Changing a nanobody against a bacterial DSBA-like protein

The target was a bacterial DSBA-like thioredoxin domain-containing protein: MRNSQHAEHAAEAAEAAAVQEKFWEMHDYLFEHQRALDDAHLVQYAVALHLDKEKFEREMTEHVYANRVREDFLSGVRSGVNGTPTFFINGVRHDDSYELETLLAAIEAAMPS

The starting nanobody, numbered sequentially rather than by an antibody scheme, was: QLQLVESGGGLVQPGGSLRLSCEASGFTSSDYYDAWYRQAPGKQRELVAFITNGGTTKYADSVKGRFTISRDNAKNTVYLQMNSLRPEDTAIYYCAKVGMSPIGLLEIYWGKGTPVTVSS

Predicted complex (target, then binder):
Amino acid sequence: MRNSQHAEHAAEAAEAAAVQEKFWEMHDYLFEHQRALDDAHLVQYAVALHLDKEKFEREMTEHVYANRVREDFLSGVRSGVNGTPTFFINGVRHDDSYELETLLAAIEAAMPS
Amino acid sequence: QLQLVESGGGLVQPGGSLRLSCEASGFTSSDYYDAWYRQAPGKQRELVAFITNGGTTKYADSVKGRFTISRDNAKNTVYLQMNSLRPEDTAIYYCAKVGMSPIGLLEIYWGKGTPVTVSS
């Protein structure tokens, strides 16, 4: 799957929503609207979720969460697993919490025999 | 159909060299980083090396100076040159395509693995 030019910015939007206790709600909006991830649509999702619009817009414009997004990505690469609540293994989405035993089972099911 | 096929593994003596290859097919984009992982019997899988789209490489401390990751985009093939091999390098080696989904989440595609045994 190709990374869109908006992918890192969408990840920032999820983090910005997380600090307002709406991570999963924003995540679901982003996932269901993968072709509508420009700034205007991200703001629309924030408004739909009743986030503080001015805080959201400022944090997105200033890239407040960009380093966290990049560090979480690199950590997942090092471990071969995603440390966030949602990740993909061989194209299969895994929404499980970061519970070690559940994650190991999903990886083992996806590994070549 | 997205596929990653490793080759080049085998039995080699300590101090020897091997070159692993990973041929990718079905990928329509170059947005993925390429990586090699390994898993020894009874151990957790670990990252060995990866290369970004821009050509930046990173290596596990245990292989720095001995292993080199490279990529031939024209052949959709990623290589791992393994020199000065040691018994502790014995593992199944997996190539992987590592990317970011459209919503910024980690996405990994795994190859089937190629065994490497370093033994006298």

All structures and binding outcomes here were computed, not measured.

The first variant, P102T/E107A, replaced a proline and an acidic residue in the nanobody's CDR3 loop. Neither had known contacts, since the starting design could not be placed reliably on the target. The pair was predicted to impair binding. Its placement was also uncertain, so no contacts explained the decline.

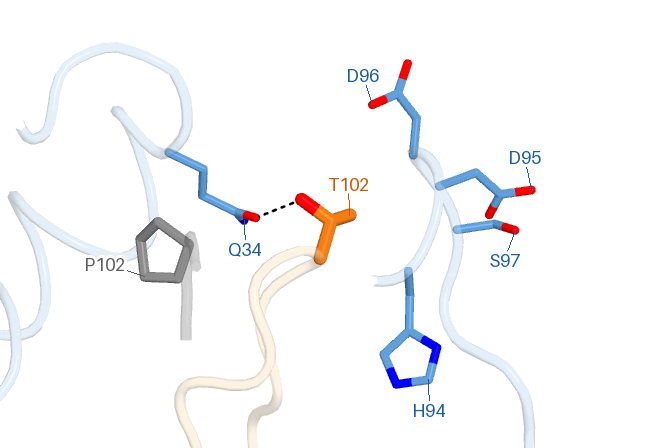
P102T near target Q34, H94 and D95, with the old binder laid onto the new pose, the old side chain gray, the new one orange and target residues blue. Each close-up shows one of several predicted models, with close polar atoms joined by dashes; some don't hold up in repeat predictions, and the text doesn't count them.

I103A/I108Y shortened one CDR3 isoleucine and made another aromatic, again with no established contacts. Modelled with the target, this variant seemed a weaker binder than the start. It offered no dependable structure from which to infer why.

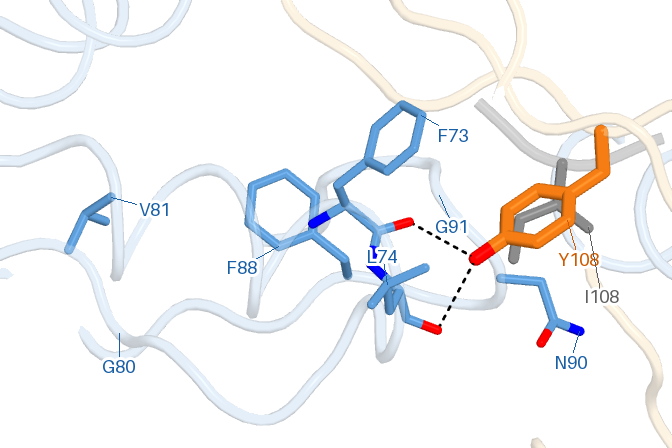
I108Y with target F73, G80 and V81.

Y33D/Y109N exchanged two tyrosines of the unplaced starting design, in CDR1 and CDR3, for smaller polar residues. Its predicted binding outperformed the start, and it became the running best. A defined complex emerged, with binder D33 forming a salt bridge to target R2 and binder N109 making no consistent contact. The charge pairing may have helped orient the nanobody, though neither change was tested alone.

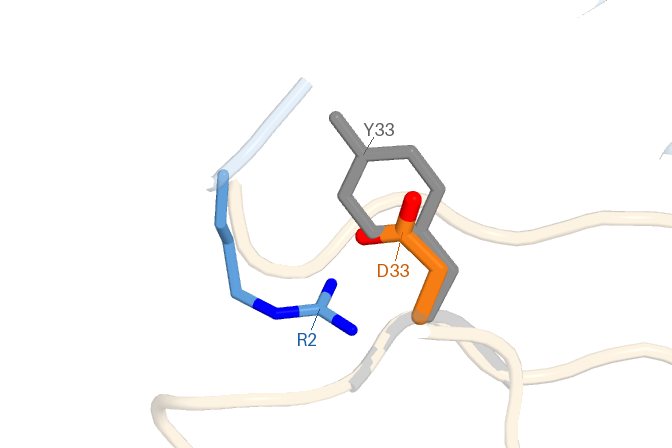
Y33D with target R2, the old binder laid onto the new pose.

G99D/I103V/E107L altered CDR3, where G99 had grazed target R2 and F73, I103 had rested against target L30, F31 and Q34, and E107 had brushed target N82. The prediction was sharply reduced binding. No reliable arrangement remained. Trimming a side chain on a largely hydrophobic patch could have contributed, as could moving a negative charge along the loop.

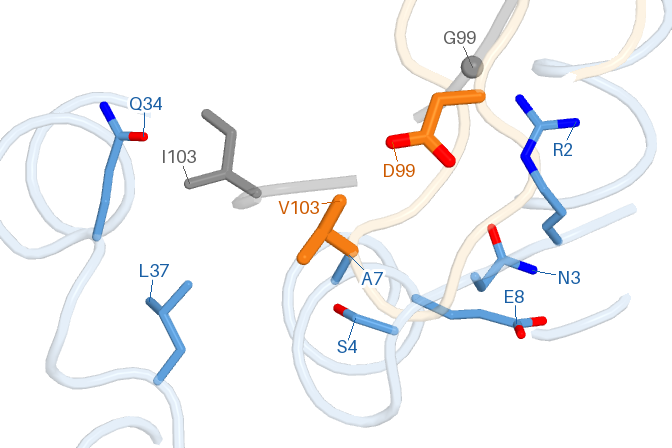
I103V and G99D with target R2, E8 and Q34, the variant laid onto the earlier pose.

G99L/L105V enlarged the same glycine and shortened the CDR3 leucine lying against target G83 and T84. The pair was of interest because it was predicted to impair binding severely. The complex became uncertain. Valine may have lacked leucine's reach, but its effect could not be separated from that of G99L.

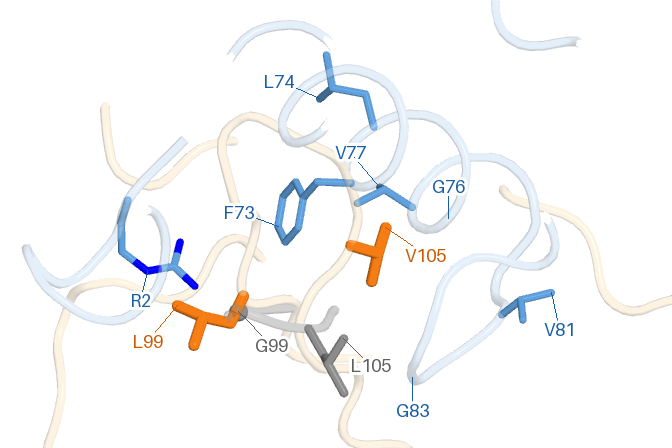
L105V and G99L with target R2, F73 and G83, the variant laid onto the earlier pose.

In Y32Q/L106V/E107D, the CDR1 tyrosine had lightly touched target R2, and the glutamate target N82. Binder L106 had covered target F73, G76 and V77, with a backbone hydrogen bond to G83. In the modelled complex this variant seemed a stronger binder, and it became the running best. Binder V106 kept only F73 and G76, while D107 still brushed N82 and Q32 had no steady partner. Binder P102 gained a backbone hydrogen bond to target A11 and packing against L30 and F31, as binder I103 left L30 and Q34 and binder M100 left N3. This reseating of CDR3 may have outweighed the losses.

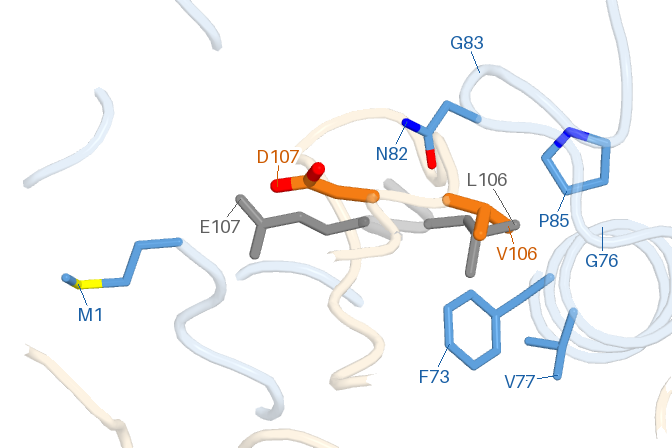
L106V and E107D with target F73, G76, V77 and N82.

D33Y/L105A/V106I changed three binder residues: D33, by now only grazing target F73; L105, against target G83; and V106, on target F73 and G76. Its predicted binding fell far below the running best. The nanobody lost its defined placement, perhaps through restored CDR1 bulk or altered CDR3 packing.

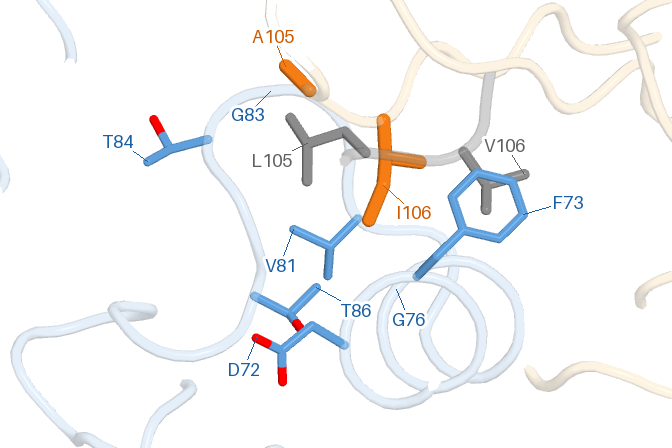
V106I and L105A with target F73, G76, G83 and T84.

F27I/V106H replaced a CDR1 phenylalanine without a steady partner and the valine on target F73 and G76. The computed result was a large drop in binding. No trustworthy complex formed. A polar histidine ring plausibly suited that nonpolar helix face poorly, although F27I could have disturbed CDR1.

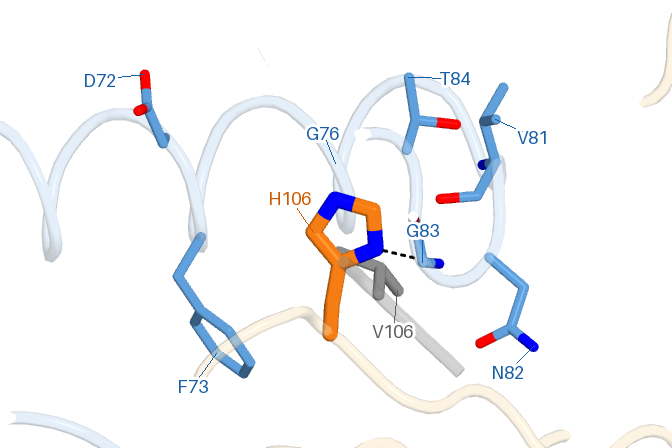
V106H with target D72, F73 and G76.

M100E/S101I changed CDR3 where M100 had nestled among target A7, E8, V69 and F73, and S101 had skimmed target A7 and F31. The pair merited attention because it greatly impaired predicted binding. New contacts could not be assigned, but a carboxylate near target E8 and hydrophobic side chains would probably face both repulsion and a cost for shedding water.

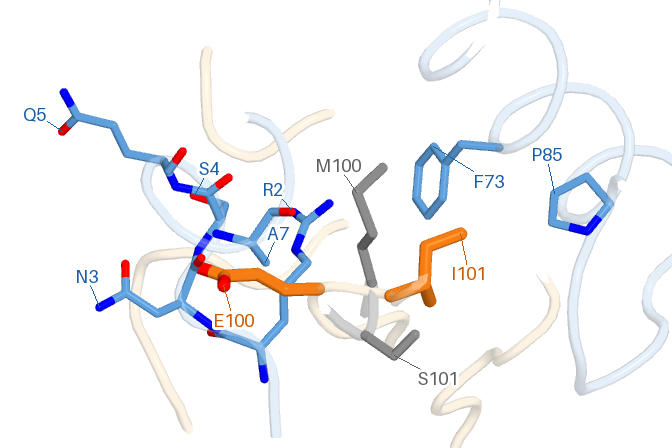
M100E and S101I with target A7 and F73, the variant laid onto the earlier pose.

In D31Y/I108S, the CDR1 aspartate had contacted target S4 and hydrogen-bonded to its backbone. The isoleucine had lain on target G80, with a backbone hydrogen bond to N82. As modelled, the variant seemed a much weaker binder. Its position was unresolved, possibly because small, polar serine could not replace the packing over G80.

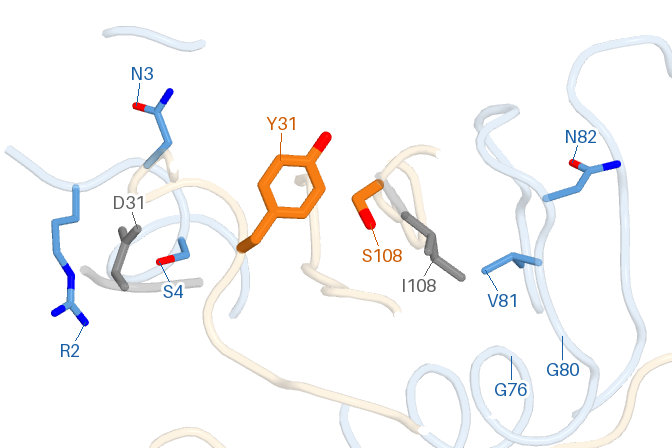
I108S and D31Y with target S4, G80 and N82.

Q32Y/V106P restored tyrosine where glutamine had made no steady contact, and put proline in place of the valine on target F73 and G76. Its predicted binding surpassed the running best, and both changes were carried forward. Binder P106 covered target F73, G76 and V77 and recovered the backbone hydrogen bond to G83. Binder I103 and L105 both gained target P85, while binder Y32 only brushed R2 and N3. Proline restricts backbone rotation and may have held CDR3 in a fitting shape, though its effect was not isolated.

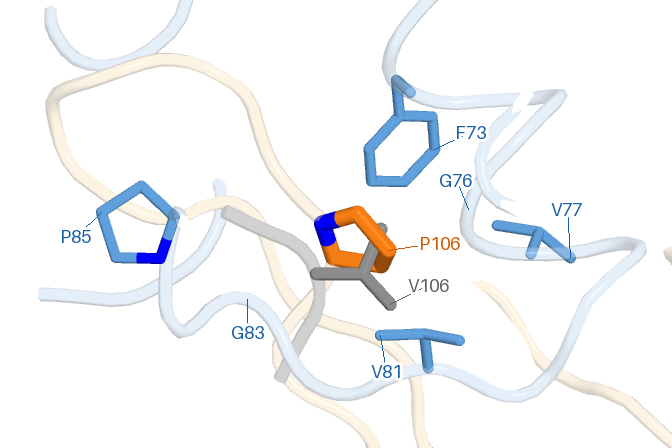
V106P with target F73, G76, V77, G83 and P85.

G99F/M100Q/P102S changed the glycine near target R2 and F73, the methionine on target A7, E8 and F73, and the proline on target L30, F31 and Q34. The prediction was much reduced binding. Binder S102 kept the backbone hydrogen bond to target A11 but lost proline's packing. Binder Q100 lost target A7, I103 lost target A14, and F99 merely grazed target M1 and F73. The surviving hydrogen bond apparently could not make up for lost nonpolar contact.

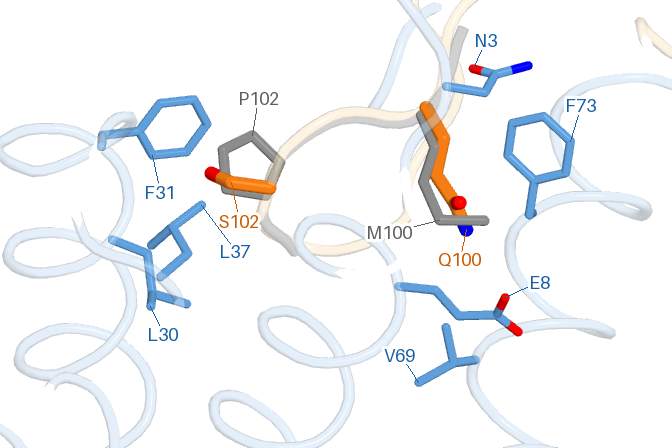
M100Q and P102S with target E8, L30, F31 and F73.

G104A/D107Y enlarged two lightly engaged CDR3 residues, the glycine near target A11, V69 and F73, and the aspartate near target R2, N82 and G83. The pair was notable for a severe predicted loss of binding. No settled complex remained. The glycine's site may have lacked room for a side chain, or the acid near target R2 may have mattered.

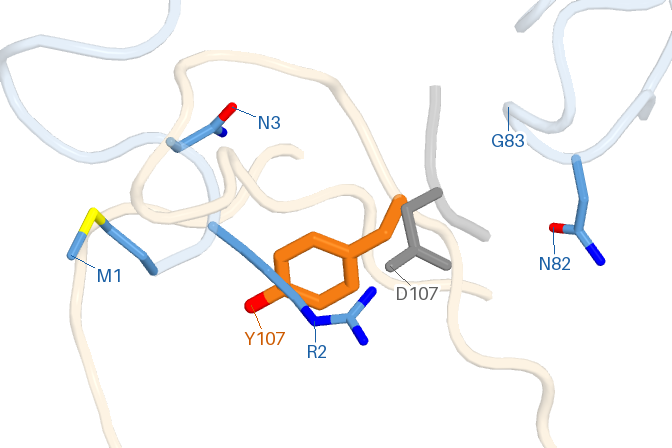
D107Y with target R2, N82 and G83, the variant laid onto the earlier pose.

D31E/G99Y lengthened the aspartate now resting on target N3 and added a ring at the glycine beside target R2 and F73. Modelled in complex, the variant seemed no different as a binder and was not kept. Binder E31 had no steady contact, Y99 brushed target F73, and binder K58 gained target L74. Bulk at position 99 was thus tolerable here, which cautioned against blaming it alone for earlier losses.

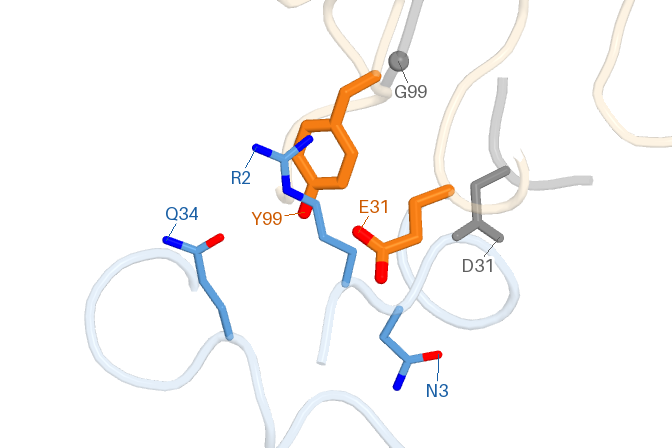
D31E and G99Y with target R2, N3 and Q34.

G104M/I108L replaced the glycine close to target A11, V69 and F73 and the isoleucine engaging target G80 and N82. Its predicted binding badly underperformed the running best. The nanobody could no longer be placed with confidence. Crowding at position 104 would fit both substitutions tried there, though altered branching at 108 could also have contributed.

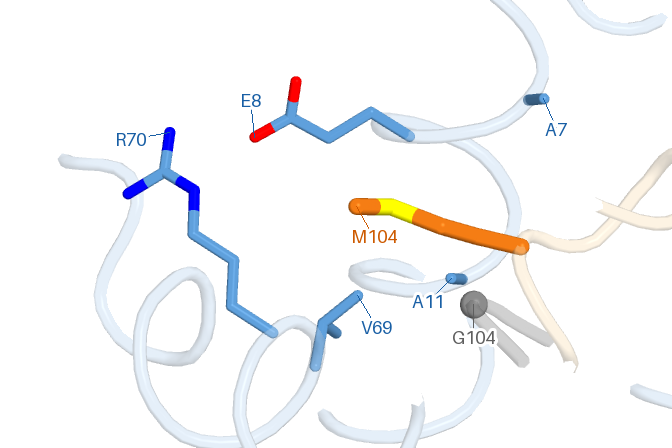
G104M with target A7, E8, A11 and V69.

F50Y/L105K added a hydroxyl to the CDR2 phenylalanine on target V77 and replaced the leucine on target G83, T84, P85 and Y98. The prediction was essentially unchanged binding, and the running best stayed. Binder Y50 still met V77, while K105 formed a salt bridge with target D95 close to the positive R93. That bridge may have roughly offset the repulsion and lost packing.

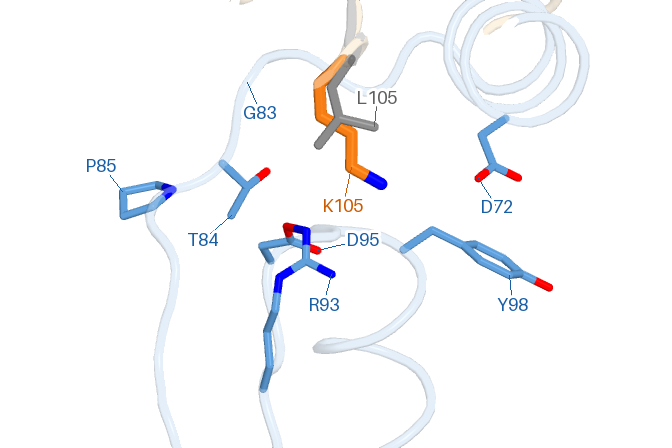
L105K with target P85, R93, D95 and Y98.

P106L/N109Y restored two starting residues, replacing the proline on target F73, G76 and V77 and an asparagine without steady contacts. The pair was instructive because it strongly impaired predicted binding. Leucine covered the same residues, but the nanobody shifted and lost the backbone hydrogen bonds to target G83 and A11. Binder L47 left target V77 and binder V98 left F73, although binder I103 gained L30. Leucine had supported the G83 bond in an earlier design carrying N109, so the tyrosine may have shared responsibility.

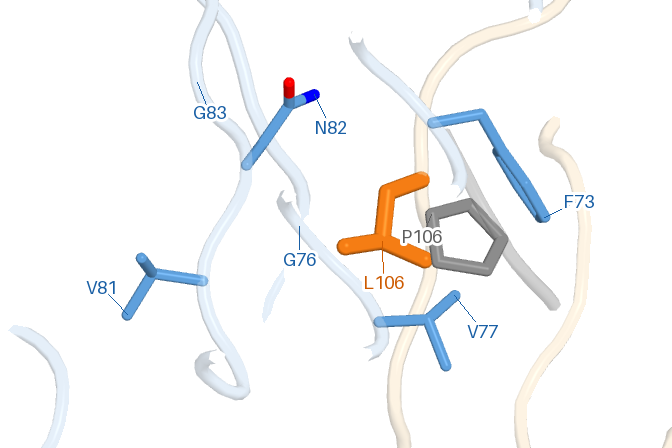
P106L with target F73, G76, V77 and G83.

Y32K/V98L changed the CDR1 tyrosine skimming target R2 and N3 and the CDR3 valine on target F73. In the model, this variant seemed a far weaker binder. Binder K32 brushed only N3, and L98 met target V77 instead of F73. Losing that aromatic contact and bringing a positive charge toward target R2 were both plausible causes.

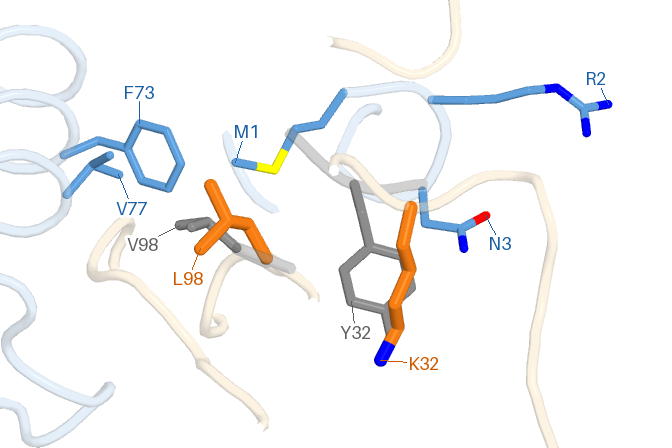
V98L and Y32K with target R2, N3, F73 and V77.

The best design overall came from the Q32Y/V106P variant and differed from the start by Y33D/L106P/E107D/Y109N. It was predicted to bind far better than the start, with moderate confidence in its interface. Its sequence was: QLQLVESGGGLVQPGGSLRLSCEASGFTSSDYDDAWYRQAPGKQRELVAFITNGGTTKYADSVKGRFTISRDNAKNTVYLQMNSLRPEDTAIYYCAKVGMSPIGLPDINWGKGTPVTVSS

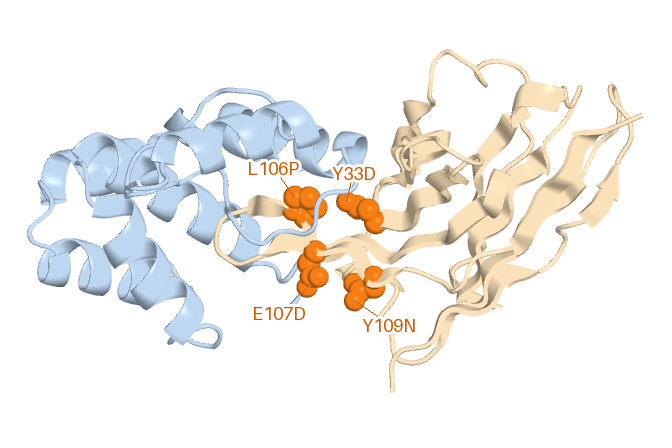
The final complex, with the target pale blue, the binder pale orange and side chains differing from the start as orange spheres.

The predictions favored a largely nonpolar CDR3 secured by backbone hydrogen bonds to target A11, N82 and G83. Binder V98, M100 and P106 gathered around target F73, binder P102 and I103 shared the patch around target F31, and binder L105 reached target P85 and Y98. Binder I108 covered target G80, while F50 and framework residues Y37, L47 and W110 lined the stretch from target V77 to G80. The preferred side chains were proline at 102 and 106, valine at 98, methionine at 100, isoleucine at 103 and 108, glycine at 104, and small polar or acidic ones at 33, 107 and 109. Position 105 accepted leucine or a salt-bridging lysine, and 50 and 99 tolerated tyrosine.

The predictions disfavored polar replacements at binder positions 100, 102, 106 and 108, shorter side chains at 103 and 105, added bulk at 104, and loss of the acid at 107. Because every variant combined changes, each preference remained an inference.